# Design review: a nanobody against a Prolixibacteraceae superfamily II helicase

The starting design was a 112-residue nanobody (VHH) set against a superfamily II DNA or RNA helicase from Prolixibacteraceae, possibly a single domain of that protein. All structures and binding effects described here were computed, and none was measured.

Target sequence: MKDDNGWEIVSTYSTKEAVDDGFLVKVDSKASEEAGIKFPVYLTRAAWDKYVEVPKGMEQLQNVSGRLWDVLYMFAFHARNVSSNFLQYDFISYLPDEGNWEPNEKLETPENRLNRLVTLKAVIQAQDFDDPSPAIFIMKPNED

Starting design: EVQLVESGGGLVQAGGSLRLSCVASGITFGNGLNAWYRQPPGNERDWVATIIGTTTFYADSVKGRFTVSRDNAKNTLYLQMNSLEPEDTATYYCWDNKENIWGQGTLVTVSS

Predicted starting complex, target first:
């Protein structure tokens, strides 16, 4: 920031910059369309890395497209009855039994410690500063 | 059996107003996610406005002139269009997220 009006510099970090910097992942439009989602979808890096990227050691059981489908399909399913621009929803994520549990995760059953019931947050808001069309931002519930 | 039917289109002079209606049957709009799109002659379908709950979104080209709303008692989505311009000429379509369906469209022609 330098020689400023103050407001111009402090208040702007665009969706495009967040994608370019790796803080957001833009979902390929084919994947979102297949799940029945009509708006652009972004995941935070934190949500993508844990629930979409295949955990080490699970590559023979899982793939990115299937894990992404689970995140998107369950969003679309719960969004059918959405009543605000904010939604929390649950889905089952297959994750290693390693004690890397987060507050938004619960054991689904005692017998299958690899299936976690995961809560995600989705916000529907303008896609970017210069694009007022709605987009969907999916993240962990404790993210901003 | 699920159906959206738009109405209220027609010919209007520049500066005029129209209110479009979209009546749903087989589904209930409620506080759900609904939108208006338009397709100008010879062009692609463009987004116009979206409503979810009480939150609304508008394309820059219509902001301040158009208002999207719902009447739950009539299960109807509205688009109030004021200060119409010739570039607003298009077929207007209603869309529902719950069933991912479109209406048949209603033609709006704005003359100078």
């Amino acid at each position: 920031m330098k020689d400023d009006n103050g407001w111009e510099i402090v208040s702007t970090y665009s969706t495009k910059e967040a994608v370019d910097d790796g803080f957001l992942v833009k979902v390929d439009s084919k994947a979102s369309e297949e799940a029945g989602i009509k708006f652009p979808v972004y995941l935070t890096r934190a949500a993508w890395d844990k629930y979409v990227e295949v955990p080490k050691g699970m590559e023979q059981l899982q793939n990115v497209s299937g894990r992404l489908w689970d995140v998107l399909y369950m969003f679309a399913f719960h969004a059918r009855n959405v009543s605000s621009n904010f939604l929390q929803y649950d889905f089952i994520s297959y994750l290693p039994d390693e004690g890397n549990w987060e507050p938004n995760e619960k054991l689904e059953t005692p017998e299958n410690r690899l299936n976690r019931l995961v809560t995600l947050k989705a916000v529907i808001q303008a896609q970017d500063f210069d694009d007022p069309s709605p987009a969907i931002f999916i993240m962990k519930p404790n993210e901003d | 059996e699920v159906q959206l039917v738009e109405s209220g289109g027609g010919l209007v002079q520049a500066g005029g107003s129209l209110r479009l209606s979209c009546v749903a049957s087989g589904i209930t709009f409620g506080n759900g996610l609904n939108a208006w799109y338009r397709q100008p002659p010879g062009n692609e379908r463009d987004w116009v406005a979206t409503i979810i709950g009480t939150t609304t979104f508008y394309a820059d080209s219509v902001k301040g002139r158009f208002t999207v709303s719902r009447d739950n008692a009539k299960n109807t989505l509205y688009l109030q269009m004021n200060s119409l311009e010739p570039e607003d000429t298009a077929t207007y379509y209603c869309w529902d997220n719950k069933e991912n369906i479109w209406g048949q469209g209603t033609l709006v022609t704005v003359s100078s």

Residues are numbered sequentially along each chain, without an antibody numbering scheme. In the starting model, binder N31 and L33 of CDR1 lay against target S83 and F39, respectively. In CDR2, T50 met target P134, I52 rested on target V82, S84 and N85, and F57 covered target I124, Q125 and P134.

CDR3 reached a target helix, where binder N97 hydrogen-bonded to the backbone of A79, the K98 backbone hydrogen-bonded to R80, and E99 formed a salt bridge with R80. Nearby, binder W95 sat against target K38 and F39. The framework also took part, with W47 on target P132, S133 and P134, D60 on target P132, and W102 on target K38.

## 1. T50H

T50H made the nanobody far less likely to bind, by the model. The CDR2 threonine had rested on target P134, whereas the histidine variant could not be placed with confidence. A larger, polar ring may have been hard to accommodate beside the proline. The starting design remained the running best.

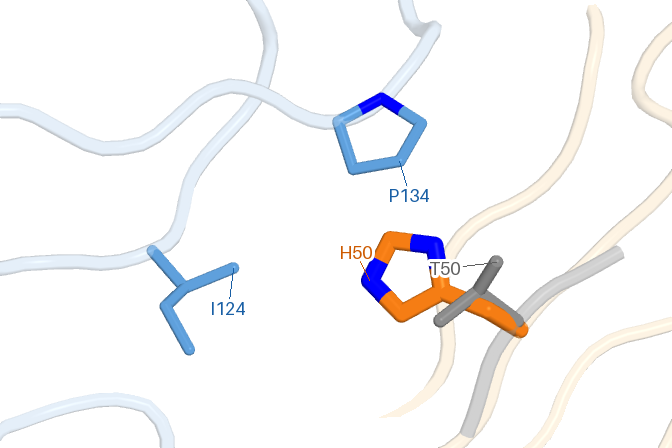
Binder T50H near target I124 and P134, with the old side chain in gray, the new one in orange and target residues in blue. Throughout, dashed lines are the polar contacts of just the one model drawn; only those that persist from model to model count as bonds in the text.

## 2. N100Q

Predicted affinity fell with N100Q, and the substitution was dropped. In CDR3, asparagine had only grazed target K38, while the longer glutamine lay against target R80. Binder I52 gained target I124 but left V82, and binder L33 and T50 lost target F39 and P134, respectively. The new neutral contact apparently did not make up for the nonpolar packing lost elsewhere.

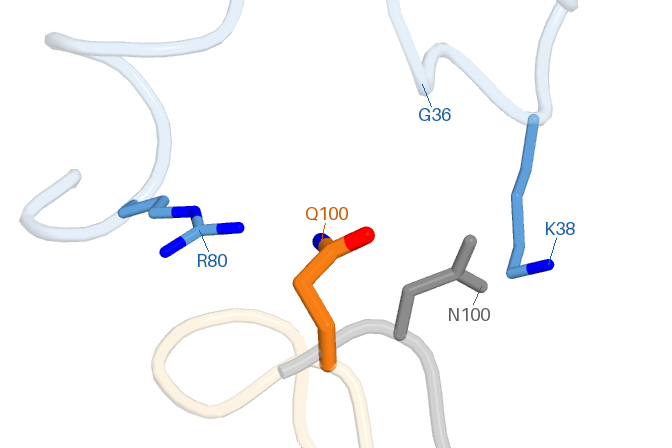
Binder N100Q with target G36, K38 and R80.

## 3. T50L

T50L left predicted affinity essentially unchanged. Leucine kept the threonine's contact with target P134 and extended to target F39, but binder L33 lost its own contact with F39. One nonpolar contact seems to have been traded for another, and the running best kept threonine.

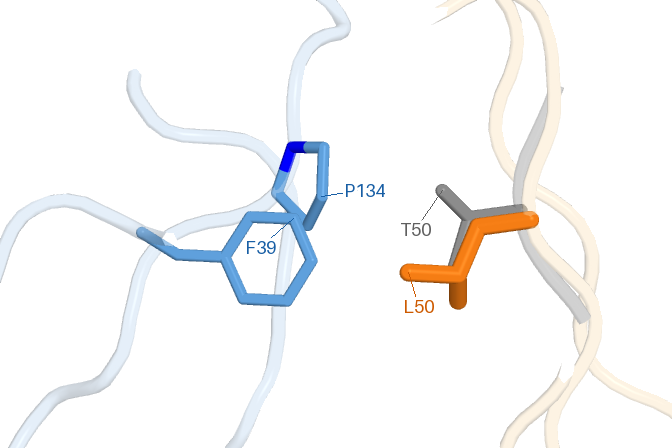
Binder T50L with target F39 and P134.

## 4. L33N

The L33N variant was a much poorer predicted binder and was set aside. Leucine in CDR1 had lain against the ring of target F39, and with asparagine no reliable arrangement of the complex emerged. A polar amide was probably a poor partner for this aromatic surface.

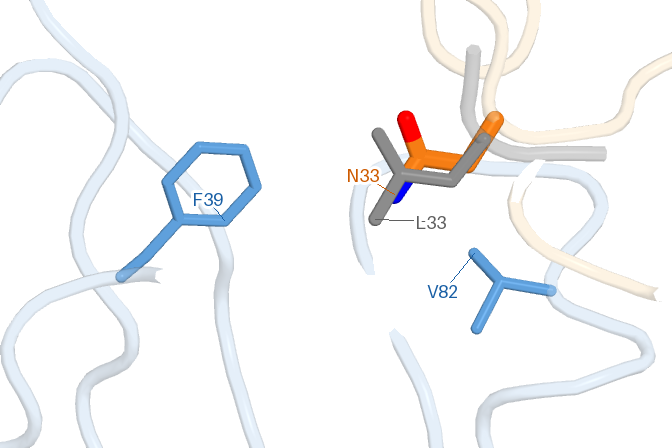
Binder L33N with target F39 and V82.

## 5. G53N

The predicted effect of G53N was negative, so glycine stayed in CDR2. Both the old and the new residue merely brushed target S83, while binder N31 lost S83 and binder F57 lost target I124. The added side chain may have disturbed the seating of the loops without offering anything in return.

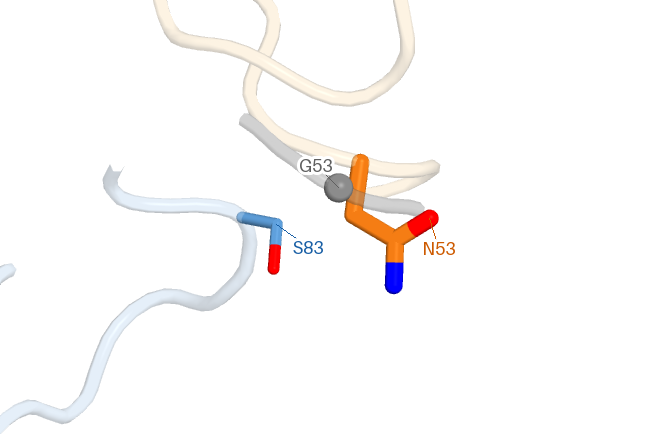
Binder G53N beside target S83.

## 6. F57Y

F57Y was predicted to destabilize the complex severely and was not kept. Phenylalanine had covered target I124, Q125 and P134, but the tyrosine variant had no dependable modelled position. Tyrosine adds only a hydroxyl, which suggested little tolerance for extra length or polarity on this CDR2 side chain.

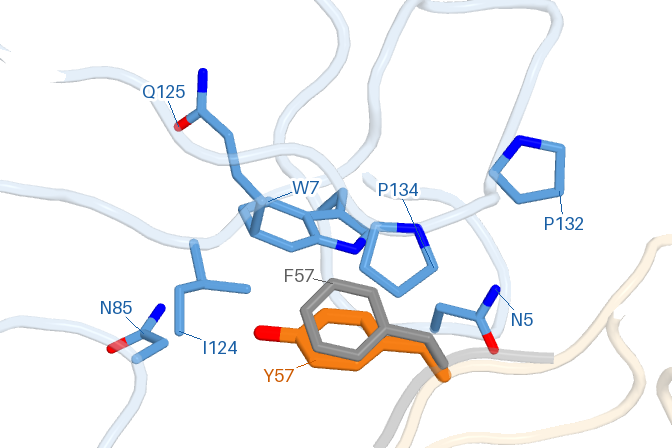
Binder F57Y with surrounding target residues, including I124, Q125 and P134.

## 7. G53L

With G53L, predicted affinity fell sharply, and the running best was unchanged. Glycine had sat at the edge of target S83, and leucine left the model unsure how the proteins met. Since polar and nonpolar replacements had both fared worse, the loop may have needed glycine's small size or backbone freedom.

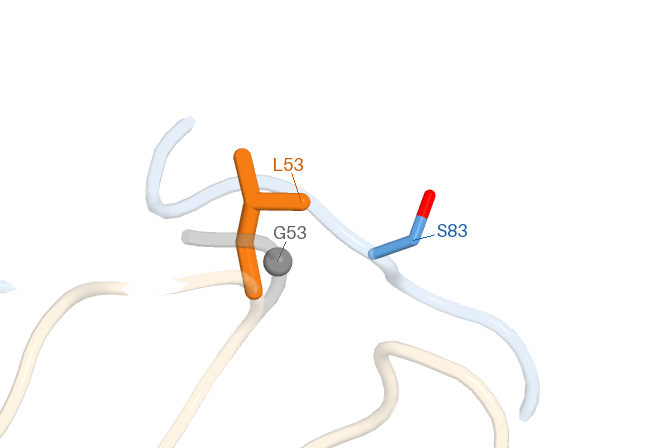
Binder G53L beside target S83.

## 8. N100D

N100D was predicted to stabilize the complex and became the running best. Where asparagine had made only glancing contact with target K38, aspartate formed a salt bridge with it. The two side chains are nearly the same shape, so the gain most likely came from the negative charge, which the glutamine tried earlier had lacked.

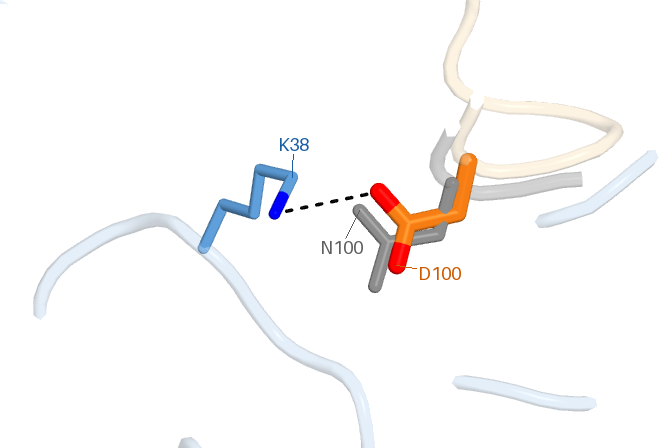
Binder N100D beside target K38.

## 9. L33N with D100 in place

On the new running best, L33N again made binding far less likely, by the model. Leucine's contact with target F39 once more gave way to a complex that could not be modelled with confidence. The added salt bridge evidently could not offset a polar residue here, and leucine was retained.

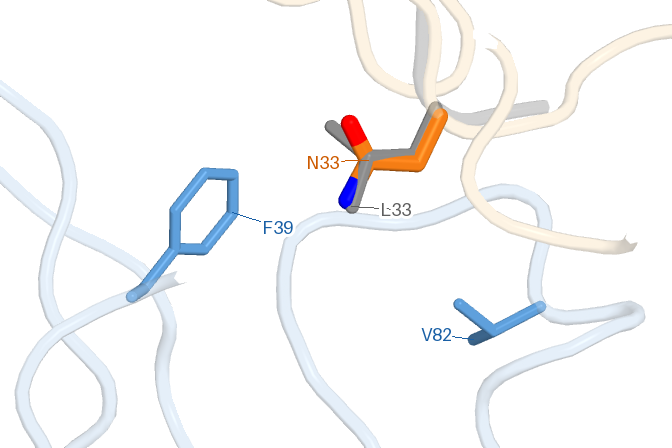
Binder L33N with target F39 and V82.

## 10. L33W

Predicted affinity rose with L33W, which joined N100D in the running best. Leucine had reached target F39 alone, whereas tryptophan spanned target F39, V82, I124 and I136. CDR2 also adjusted: I52 moved from target V82 and N85 toward I124, and T55 picked up target N85. The broad indole probably covered a hydrophobic patch that leucine had only partly used.

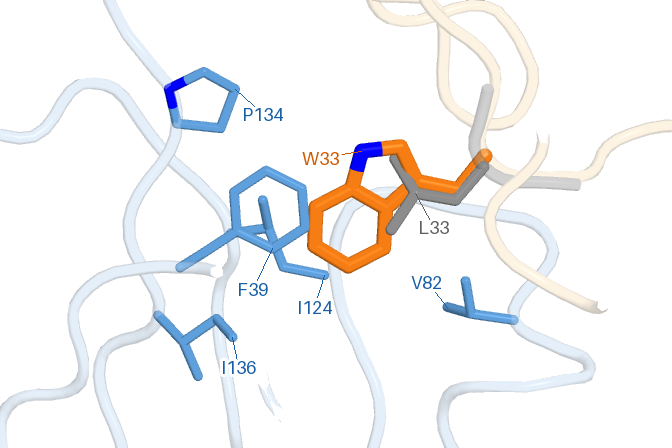
Binder W33 from the L33W substitution, with target F39, V82, I124, P134 and I136.

## 11. F57Y with W33 and D100 in place

F57Y again had a strongly negative predicted effect and was discarded. Tyrosine kept the phenylalanine's contacts with target Q125 and P134 and added a hydrogen bond to the backbone of target I124. These contacts did not explain the loss, although the cost of fitting the hydroxyl and removing it from water may have outweighed the new bond.

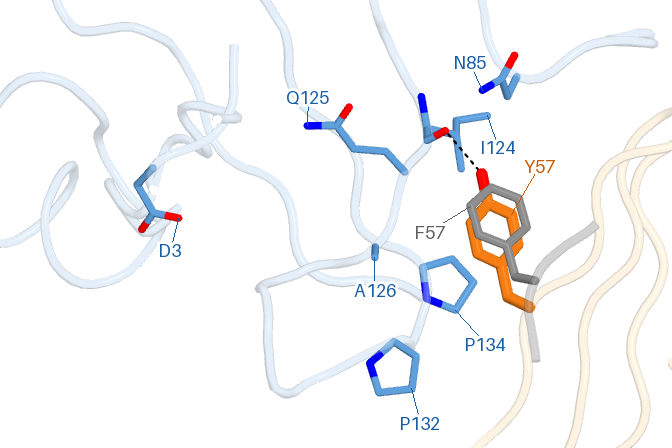
Binder F57Y with surrounding target residues, including I124, Q125, A126 and P134.

## 12. G32E

G32E produced a far poorer predicted binder, so the running best kept its CDR1 glycine. That residue had lightly touched target V82, while glutamate lay against target S83. Binder N31 left S83, met target R80 and hydrogen-bonded to the backbone of target A79. Binder K98 also gained packing on R80, but binder W33 lost target I136. Glutamate formed no salt bridge and may have pushed the loop out of a more favorable arrangement.

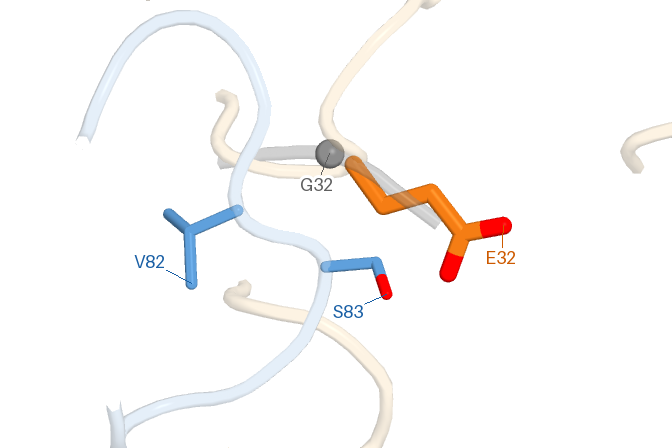
Binder G32E with target V82 and S83.

## 13. T50F

The model rated T50F much less likely to bind, and it was not carried forward. Phenylalanine added target F39 to the threonine's contact with P134, but its neighbors shifted. Binder W33 lost target I136 and gained F75 and A79, while binder I52 left target S84 and I124 for F39. A second large ring beside W33 may have crowded the patch.

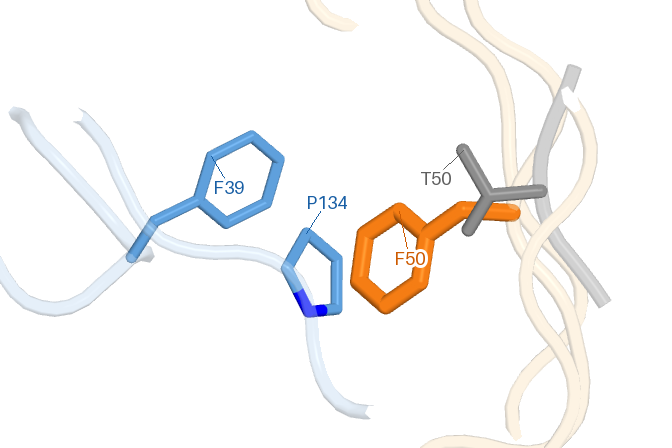
Binder T50F with target F39 and P134.

## 14. G53N with W33 and D100 in place

G53N was predicted to destabilize this complex greatly, and glycine was kept again. In place of glycine's faint contact, asparagine now hydrogen-bonded to the backbone of target S83. Binder K98 gained packing on target R80, and binder T55 lost target N85. The new bond apparently did not repay the disturbance of replacing glycine in CDR2.

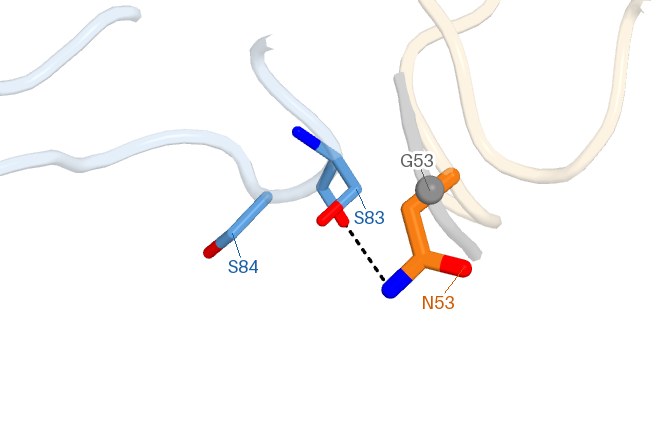
Binder G53N with target S83 and S84.

## 15. F57L

F57L gave a better predicted binder and entered the running best alongside L33W and N100D. Leucine held the same target residues as phenylalanine, Q125 and P134, and binder I52 regained target N85. Taken with the tyrosine variants, this suggested that a compact nonpolar side chain let CDR2 settle more comfortably than an aromatic one.

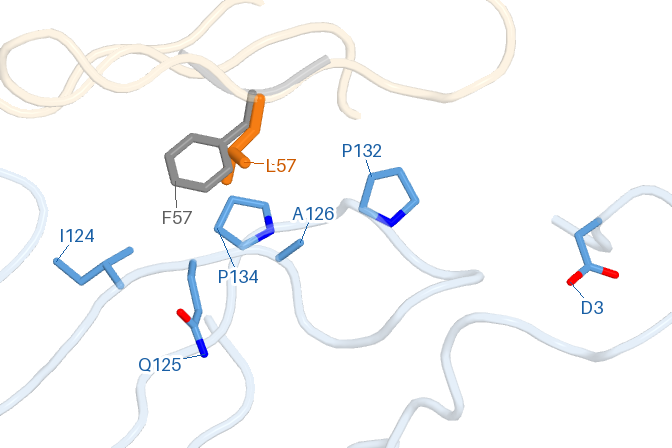
Binder F57L with surrounding target residues, including I124, Q125, A126 and P134.

## 16. T50V

Predicted affinity dropped steeply with T50V, leaving the running best as it was. Valine rested on target P134 just as threonine had, and binder W95 gained contact with target K38, so the contacts did not account for the result. Valine has threonine's shape without its hydroxyl, yet leucine also lacks that group and had been tolerated in the starting design.

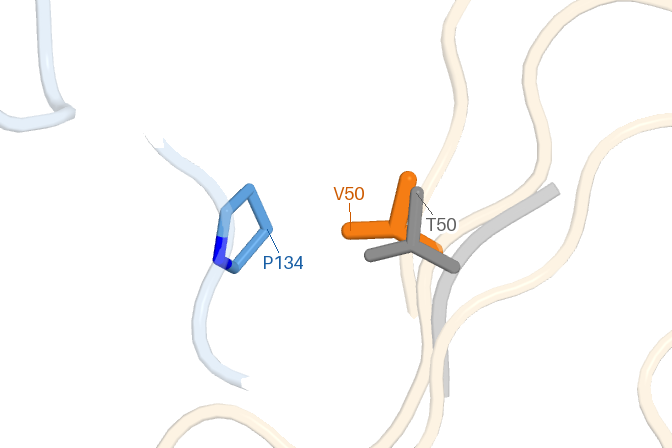
Binder T50V beside target P134.

## 17. N31D

N31D had a roughly neutral predicted effect and was not adopted. Aspartate lay against target S83 as asparagine had. The same exchange at binder position 100 had paired with a lysine, but here in CDR1 the charge found no positive partner, which may be why it added nothing.

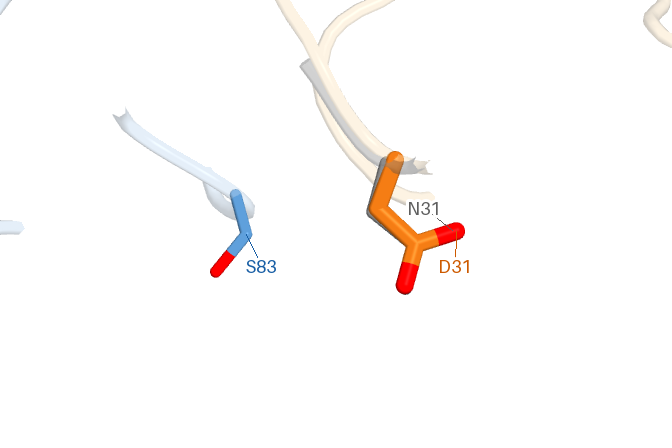
Binder N31D beside target S83.

## 18. K98G

The K98G variant was about as likely to bind as the running best, by the model, and lysine was retained. This CDR3 residue had hydrogen-bonded to target R80 through its backbone, whereas glycine only skimmed R80. Neither that bond nor the lysine side chain appeared to contribute much on balance.

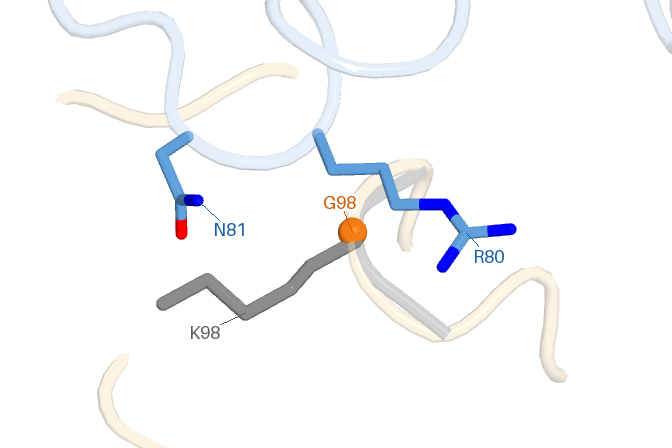
Binder K98G with target R80 and N81.

## The final design

The best design overall carried L33W, F57L and N100D. It was a far better predicted binder than the starting design, and its interface was modelled with confidence.

Final design: EVQLVESGGGLVQAGGSLRLSCVASGITFGNGWNAWYRQPPGNERDWVATIIGTTTLYADSVKGRFTVSRDNAKNTLYLQMNSLEPEDTATYYCWDNKEDIWGQGTLVTVSS

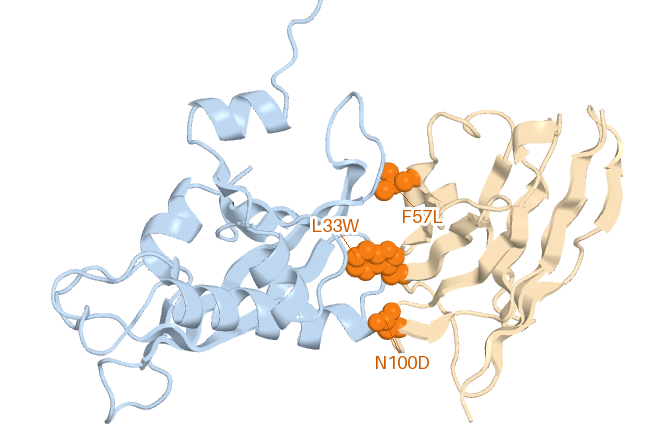
The whole final complex, with the target in pale blue, the binder in pale orange and the side chains that differ from the start as orange spheres.

## What this target wants from a binder

The predictions favored a hydrophobic center flanked by matched charges. Binder position 33 did best with a large aromatic side chain, with tryptophan covering target F39, V82 and I124 in the final model. Position 57 did best with a compact nonpolar one, leucine, against target Q125 and P134. Position 100 favored a short acid paired with target K38, alongside the salt bridge from binder E99 to target R80.

Binder W47 and D60 on the target loop around P132, I52 and T55 near target N85, W95 on target F39, and N97 at the backbone of target A79 also supported the final interface. Like E99, they were never varied, so their preferences remain unknown. Binder positions 31 and 98 each tolerated the one substitution tried, without predicted gain.

The predictions favored keeping binder G32 and G53, and keeping threonine at position 50, where only leucine matched it and only in the starting design. They argued against histidine, phenylalanine or valine at 50, asparagine at 33, tyrosine at 57 and glutamine at 100. An extra hydrogen bond to the target backbone was no guide to improvement, since it accompanied large predicted losses with F57Y, G32E and G53N. The predicted gains came instead with covering the hydrophobic patch, trimming a side chain beside it, and placing an acid next to a target lysine.